The target was a CRM domain-containing protein from Actinomycetota.

Target sequence: MALTKKQTKQLRALANSLKPLFYVGKNDLTEAAIKQADETIEKHELIKCAVQDGSGLTAKEAAEGLAEQLNAEVVQTIGNRFVIYRRSKRDDVEHIQLVRE

Starting minibinder sequence: MSRREIRRYLRELRRILAGIRRMAEERGIEAKNLIEMLQFAIETLEKGQRNKALEQLEQYEEYEDDYPDYEAYIEQVKALAEAIAAQ

Modelled complex:
């Protein structure tokens, strides 16, 4: 489900304090990497990722490719880092309360 | 893109970066992401990585709502991104 401008701004503010939890390496978006990212975003909902030197992907390309595979939304791409968001289906995680409007 | 054109674009990008930094310092209006984006674009263009630089510069427009006080600088970056893309 697409994010509104206000929700994107909210998530970008939250992302400023995040450290990268997931790295896209030289082998780009492997099946194993996508599976690991899926588990990570399901637990945290908002994750910051980094594209390492040697990857053939830009941060935007990596973000768009990973978000497509995960049914996630791209929140931000800055430098070699990007942030993606997906609401978790788990009831045992702390859900981010997106602003309305 | 010629070496002369690259030097011209770098000069213009650095001028905008200096302007954003001055405004942030003088008015106390946060600009961290804009500064980081422009620093990245300058560094990658210096290394000849035109596509990475352009990709970052083209995203500046998406931040207009986040940084309304910097609209004039964002428009200048957009114009430069368009000029670089046309090369």
């Amino acid at each position: 489900m697409a994010l509104t401008k206000k929700q994107t701004k909210q998530l970008r503010a939250l992302a400023n304090s995040l450290k990268p939890l997931f790295y896209v390496g030289k082998n780009d978006l492997t099946e194993a990497a996508i599976k690991q990212a899926d588990e990570t975003i399901e637990k945290h909902e908002l994750i910051k990722c980094a594209v390492q030197d040697g990857s053939g992907l830009t941060a935007k390309e990596a973000a768009e490719g990973l978000a497509e595979q995960l049914n996630a939304e791209v929140v931000q791409t800055i430098g070699n880092r990007f942030v993606i968001y997906r609401r978790s289906k788990r009831d045992d995680v702390e859900h981010i309360q997106l602003v309305r409007e | 893109m010629s070496r002369r054109e690259i030097r011209r674009y770098l000069r213009e990008l650095r001028r905008i970066l200096a302007g954003i930094r001055r405004m942030a310092e003088e008015r106390g209006i946060e600009a961290k992401n804009l500064i980081e984006m422009l620093q990245f674009a300058i560094e990658t263009l210096e290394k000849g990585q035109r596509n990475k630089a352009l990709e970052q510069l083209e995203q500046y427009e998406e931040y207009e709502d986040d940084y309304p006080d910097y609209e004039a600088y964002i428009e200048q970056v957009k114009a430069l991104a368009e000029a670089i893309a046309a090369q």

All structures and outcomes here were computed, so statements about binding describe predicted interface quality, untested by experiment.

The first mutant changed tyrosine 60 to phenylalanine in helix 3 of the binder. Predicted affinity was far lower than for the starting design, which remained the reference. Tyr60 had made no steady contact with the target, yet removing its hydroxyl left the binder without a reliable placement. The contacts did not explain this.

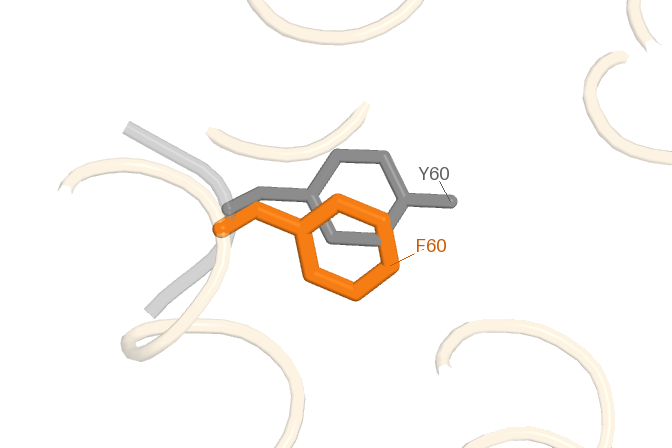
Tyrosine 60 to phenylalanine, overlaid on the reference pose, with the old side chain gray, the new one orange and no target residue (blue in other close-ups) near enough to draw. Only one of the repeated predictions is pictured each time, with dashes for its possible hydrogen bonds; the text counts only contacts that most of the models share.

Changing glutamate 62 to alanine, also in helix 3, made the design much less likely to bind, by the model. Glu62 had formed a salt bridge with the target's Arg12. Alanine has neither the charge nor the reach for that pairing, which may be why no convincing complex emerged.

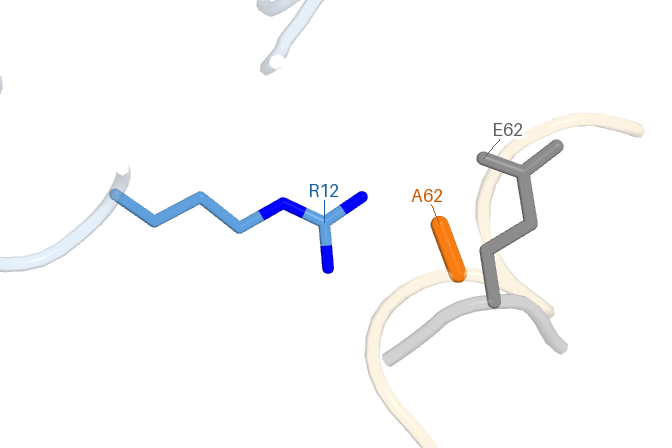
Glutamate 62 to alanine, overlaid on the reference pose beside target Arg12.

In helix 2, substituting glutamate 36 to isoleucine lowered predicted affinity sharply. Glu36 had rested against target Ile78 and paired with target Arg81. Isoleucine could in principle suit the first partner but offers no charge to the second, a possible reason the mutant could not be placed with confidence.

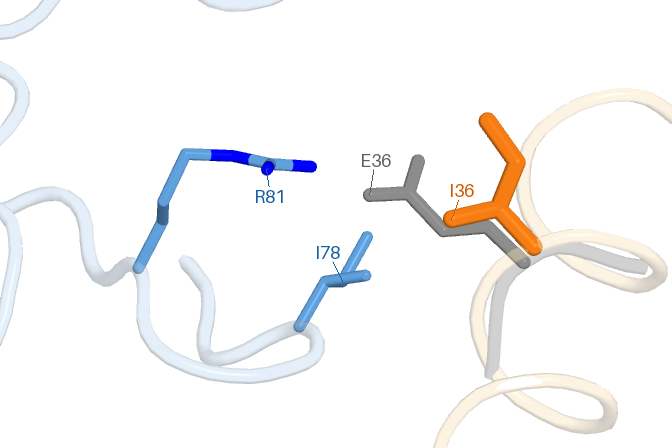
Glutamate 36 to isoleucine, overlaid on the reference pose near target Ile78 and Arg81.

With glutamine 56 to valine in helix 3, predicted affinity was far lower. Gln56 had hydrogen bonded to the target backbone at Thr77 and Gly79 while lying against Ile78 between them. The short, nonpolar valine side chain cannot make such bonds, and their loss probably explained the mutant's uncertain pose.

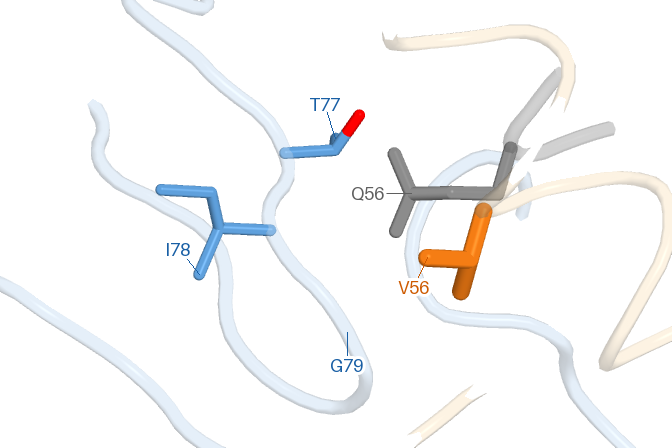
Glutamine 56 to valine, with target Thr77, Ile78 and Gly79.

Changing asparagine 33 to tyrosine in helix 2 raised predicted affinity greatly, and this mutant became the reference. Asn33 had touched only Ile78 on the target. Tyr33 kept that contact, also lay against Arg12 and Gln76, and hydrogen bonded to the backbone of Arg12 and Asn16. The binder's neighboring Lys32 gained packing and a hydrogen bond with target Asn16. A large ring tipped with a hydroxyl seemed well suited to bridging the target's helix and strand.

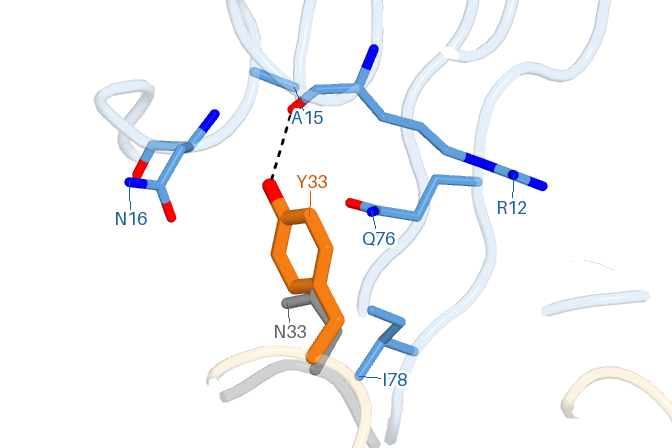
Asparagine 33 to tyrosine, with target Arg12, Ala15, Asn16, Gln76 and Ile78.

The next mutant combined arginine 21 to leucine in helix 1 with threonine 44 to valine in helix 2. By the model it was much more likely to bind, so both substitutions joined Tyr33 in the reference. Neither position contacted the target steadily, before or after. Elsewhere, the binder's Tyr33 gained a hydrogen bond to target Asn16 as Lys32 lost its own. Binder Asp66 moved its salt bridge from target Arg12 to Lys9, and binder Asp65 lost a backbone hydrogen bond to that lysine. The more hydrophobic side chains may have steadied the binder's helices, but their separate effects were unknown.

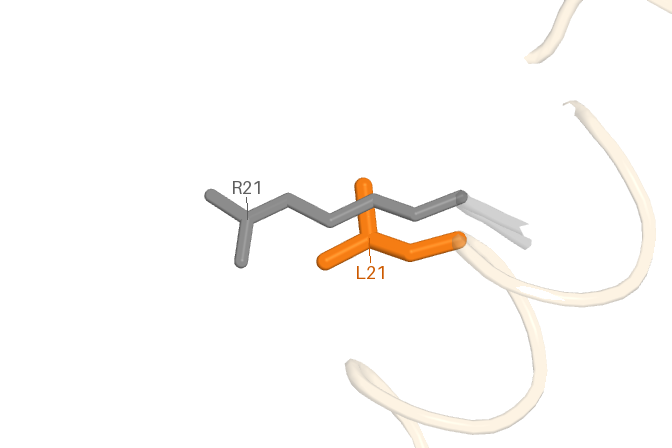
Arginine 21 to leucine, with no target residue near enough to draw.

Substituting phenylalanine 40 to alanine in helix 2 gave much lower predicted affinity. The ring had covered Gly79 and Asn80 in a target loop, whereas alanine only grazed Gly79. Binder Tyr33 also loosened its hold on target Asn16, and binder Gln56 lost its bond to the target's Thr77 backbone. New contacts from binder Lys52 to target Thr58 and binder Tyr63 to target Arg12 did not compensate. Glycine leaves the backbone exposed, which probably suited a broad, flat ring.

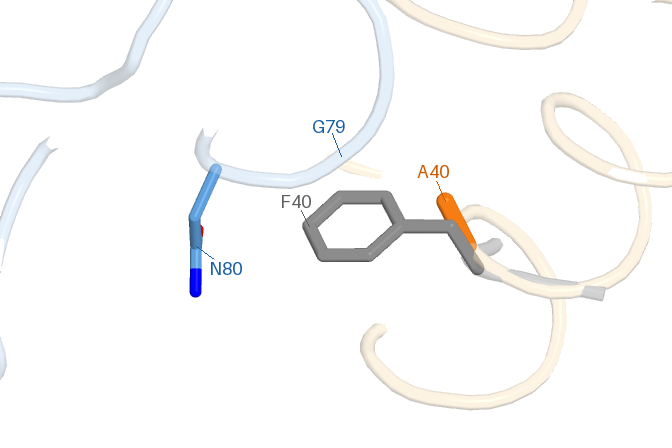
Phenylalanine 40 to alanine, with target Gly79 and Asn80.

The mutant carrying lysine 32 to asparagine in helix 2 was far less likely to bind, by the model. Lys32 had lain against target Asn16, which the shorter asparagine apparently could not reach. Binder Glu36 regained its contacts with target Ile78 and Arg81, but that did not offset the loss.

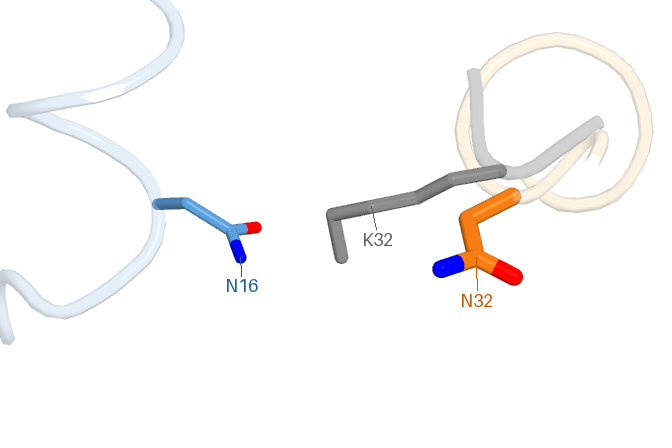
Lysine 32 to asparagine, with target Asn16.

Tyrosine 33 to aspartate in helix 2 was paired with asparagine 51 to valine in helix 3, and predicted affinity fell steeply. Asp33 kept the contact with target Ile78 but gave up Arg12 and Asn16. Asn51 had only brushed target Thr58, and Val51 made no lasting contact. Among other shifts, binder Asp66 lost its salt bridge to target Lys9. The missing ring was the likelier cause, though this mutant alone could not separate the substitutions.

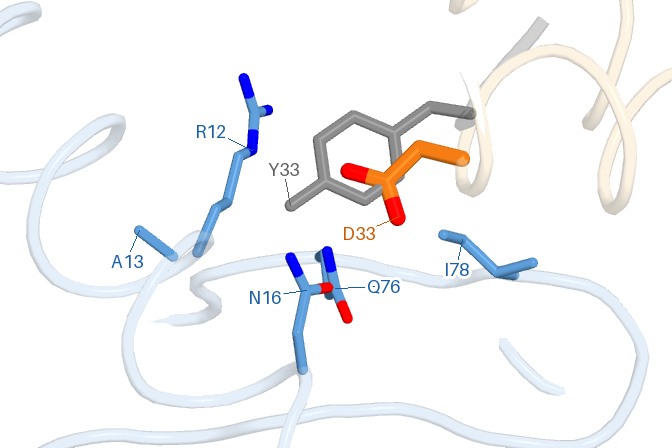
Tyrosine 33 to aspartate, with target Arg12, Ala13, Asn16, Gln76 and Ile78.

Combining phenylalanine 40 to valine in helix 2 with glutamine 56 to tyrosine in helix 3 left predicted affinity far below the reference. The original residues had together held the target from Thr77 to Asn80, and the mutant had no dependable pose. Valine may have covered too little of the loop, or tyrosine may have been too bulky for the glutamine's place.

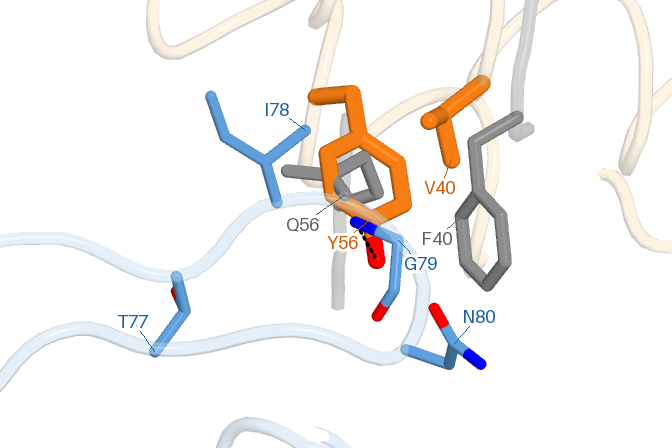
Glutamine 56 to tyrosine and phenylalanine 40 to valine, with target Thr77, Ile78, Gly79 and Asn80.

Changing leucine 21 to tyrosine in helix 1 left predicted affinity about the same, and the reference kept leucine. Neither side chain made steady contact with the target, consistent with a position outside the interface that accepted either an aliphatic or an aromatic group.

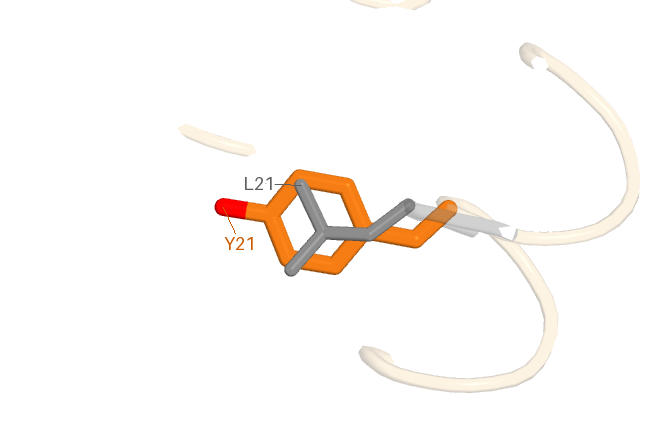
Leucine 21 to tyrosine, with no target residue near enough to draw.

Adjacent substitutions in helix 2, lysine 32 to alanine and tyrosine 33 to glutamate, made binding much less likely in the model. Ala32 no longer reached target Asn16. Glu33 touched target Ile78 and hydrogen bonded to Gln76, but left Arg12 and Asn16. Binder Gln59 and Tyr63 also lost hydrogen bonds to the target's Thr77 backbone and Gln76, respectively. Both substituted positions had let go of the target helix, so either could have contributed.

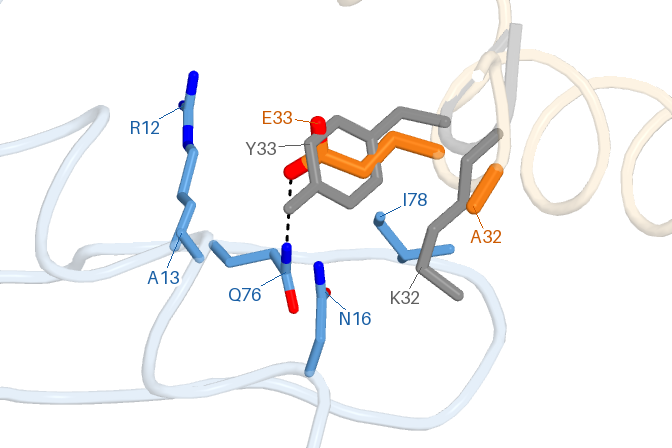
Tyrosine 33 to glutamate and lysine 32 to alanine, with target Arg12, Ala13, Asn16, Gln76 and Ile78.

For phenylalanine 40 to asparagine in helix 2, predicted affinity was much lower. Asn40 still sat against target Gly79 but no longer against Asn80, and no other contacts changed. Taken with the alanine mutant, this suggested that the loop needed the larger nonpolar surface of the ring.

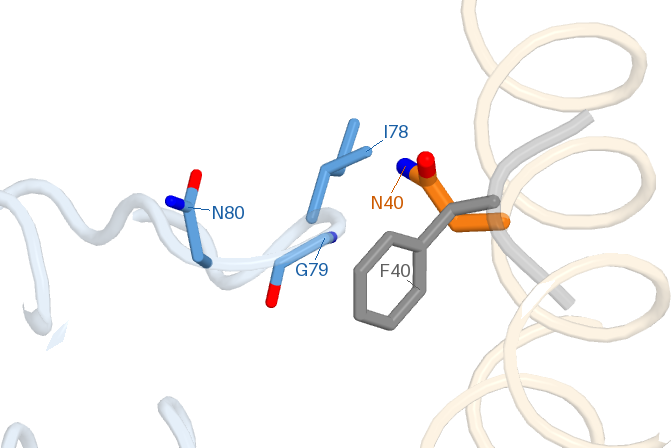
Phenylalanine 40 to asparagine, with target Ile78, Gly79 and Asn80.

A mutant with phenylalanine 40 to serine in helix 2 and glutamine 59 to glutamate in helix 3 was far less likely to bind, by the model, which found no trustworthy pose. Serine removed the ring from target Gly79 and Asn80. Gln59 had hydrogen bonded to both the backbone and side chain of target Thr77, and glutamate, though similar in shape, lacks the amide's hydrogen bond donor. Either change might have been enough.

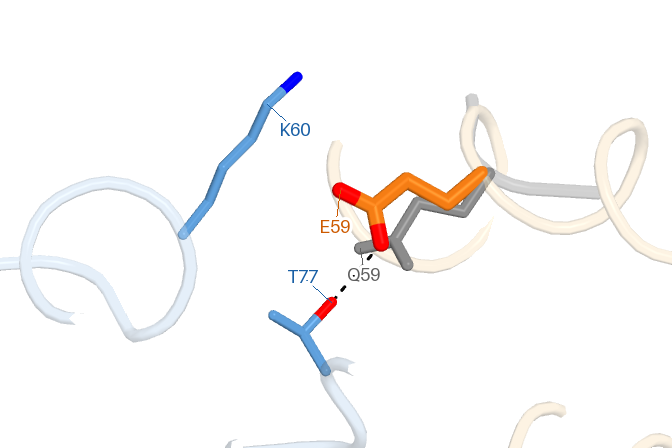
Glutamine 59 to glutamate, with target Lys60 and Thr77.

Substituting lysine 32 to glutamate in helix 2 lowered predicted affinity by a wide margin. Glu32 made only glancing contact with target Asn16, and binder Tyr33 stopped packing against it. Binder Tyr63 lost its bond to target Gln76, binder Asp66 switched from target Lys9 to Arg12, and binder Glu36 returned to target Ile78 and Arg81. Because neutral asparagine had also fared poorly, losing the long lysine probably mattered beyond any effect of the negative charge.

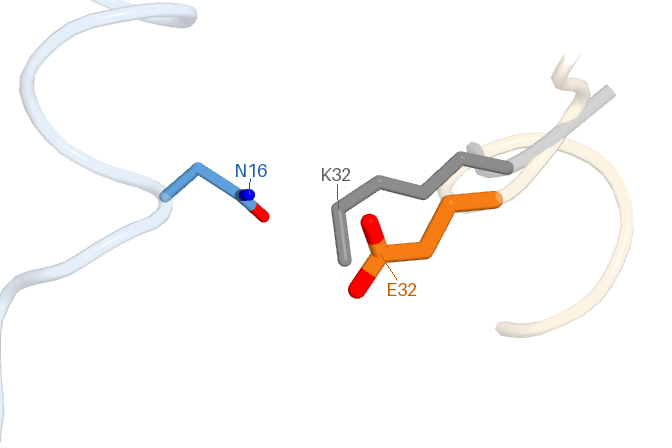
Lysine 32 to glutamate, with target Asn16.

Methionine 37 to arginine and phenylalanine 40 to methionine, both in helix 2, together gave far lower predicted affinity. Met37 had lain against target Ile78, beside the loop covered by binder Phe40, and the mutant could not be positioned reliably. A charge next to the nonpolar isoleucine and a flexible chain in place of the ring were both plausible causes.

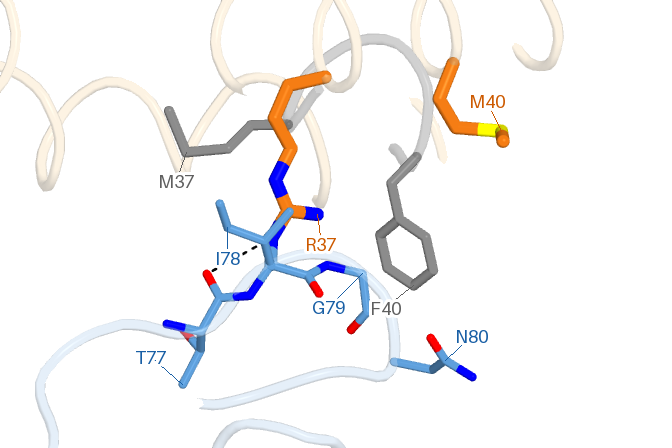
Methionine 37 to arginine and phenylalanine 40 to methionine, with target Thr77, Ile78, Gly79 and Asn80.

After changing aspartate 66 to tryptophan in helix 3, the design was much less likely to bind, by the model. Asp66 had both packed against target Lys9 and formed a salt bridge with it. Trp66 lay against target Lys9 and Arg12, and binder Lys32 regained a hydrogen bond to target Asn16. This basic patch appeared to favor an opposite charge over added bulk.

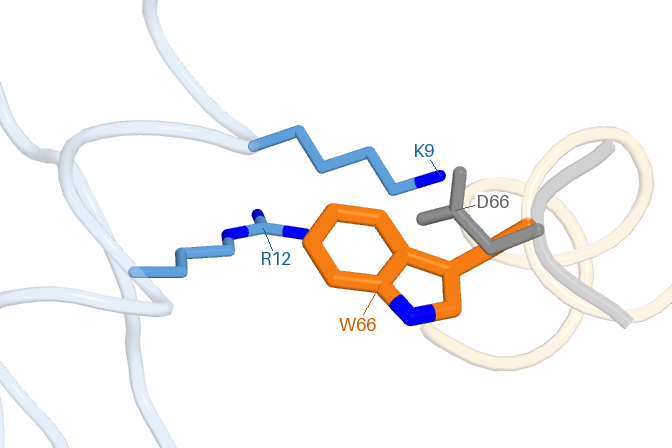
Aspartate 66 to tryptophan, with target Lys9 and Arg12.

With glutamate 55 to asparagine in helix 3, predicted affinity was essentially unchanged, and the reference kept glutamate. Both side chains rested against target Thr58 and Lys60. Glu55 had formed no salt bridge with that lysine, which may be why its charge was dispensable.

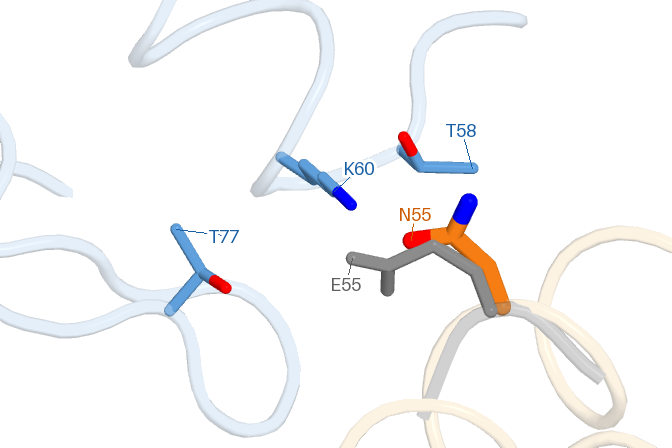
Glutamate 55 to asparagine, with target Thr58, Lys60 and Thr77.

Tyrosine 33 to aspartate in helix 2, made on its own, gave much lower predicted affinity. Asp33 again touched only Ile78 on the target. The binder also lost Lys32's packing against target Asn16 and Gln59's bond to the target's Thr77 backbone, while its Asp66 traded target Lys9 for Arg12. This substitution was therefore enough for a large drop without Val51, probably because aspartate could not span helix and strand.

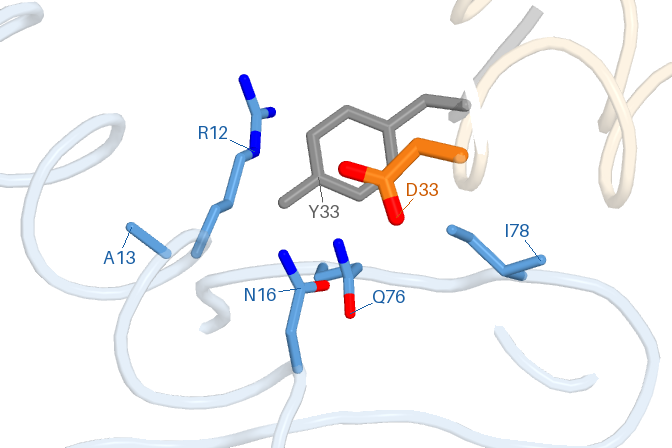
Tyrosine 33 to aspartate, beside target Arg12, Ala13, Asn16, Gln76 and Ile78.

The best design overall carried arginine 21 to leucine, asparagine 33 to tyrosine and threonine 44 to valine. Its interface was modelled with confidence, and its predicted affinity was far higher than that of the starting design.

Final sequence: MSRREIRRYLRELRRILAGILRMAEERGIEAKYLIEMLQFAIEVLEKGQRNKALEQLEQYEEYEDDYPDYEAYIEQVKALAEAIAAQ

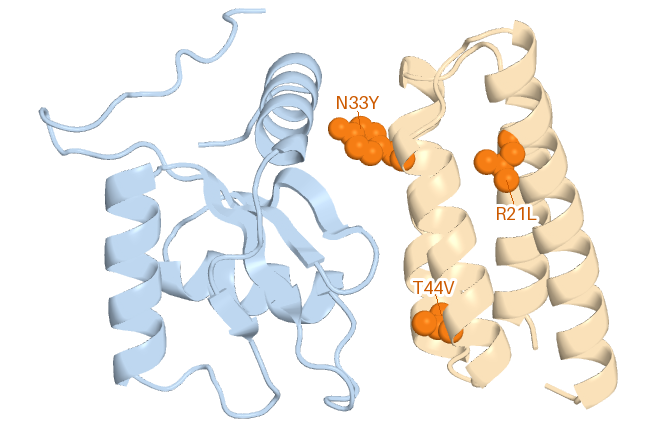
The whole final complex, with the target pale blue, the binder pale orange and side chains that differ from the start as orange spheres.

The predictions favored a binder that held the target's Gln76 to Asn80 segment and its nearby helix together. On binder helix 2, that meant tyrosine at 33 to link target Ile78 with Arg12 and Asn16, a long lysine at 32 against Asn16, and phenylalanine at 40 over Gly79 and Asn80. Nonpolar Met37 also met target Ile78, though it was never changed alone. On binder helix 3, glutamine at 56, and probably at 59, supplied amides for the target backbone, while acidic residues at 62 and 66 matched target Arg12 and Lys9. Binder Tyr63 and Asp65 contacted the same basic face but were not varied.

Away from the interface, the predictions favored keeping the binder's Tyr60 and having Leu21 together with Val44, and they tolerated tyrosine at 21. At the interface, asparagine at 55 was also acceptable. The changes to avoid, by the model, were shortening Lys32, trading the rings at 33 or 40 for small or polar side chains, removing the amide at 56, and taking away the negative charges that faced the target's basic helix or, in the starting design, its Arg81.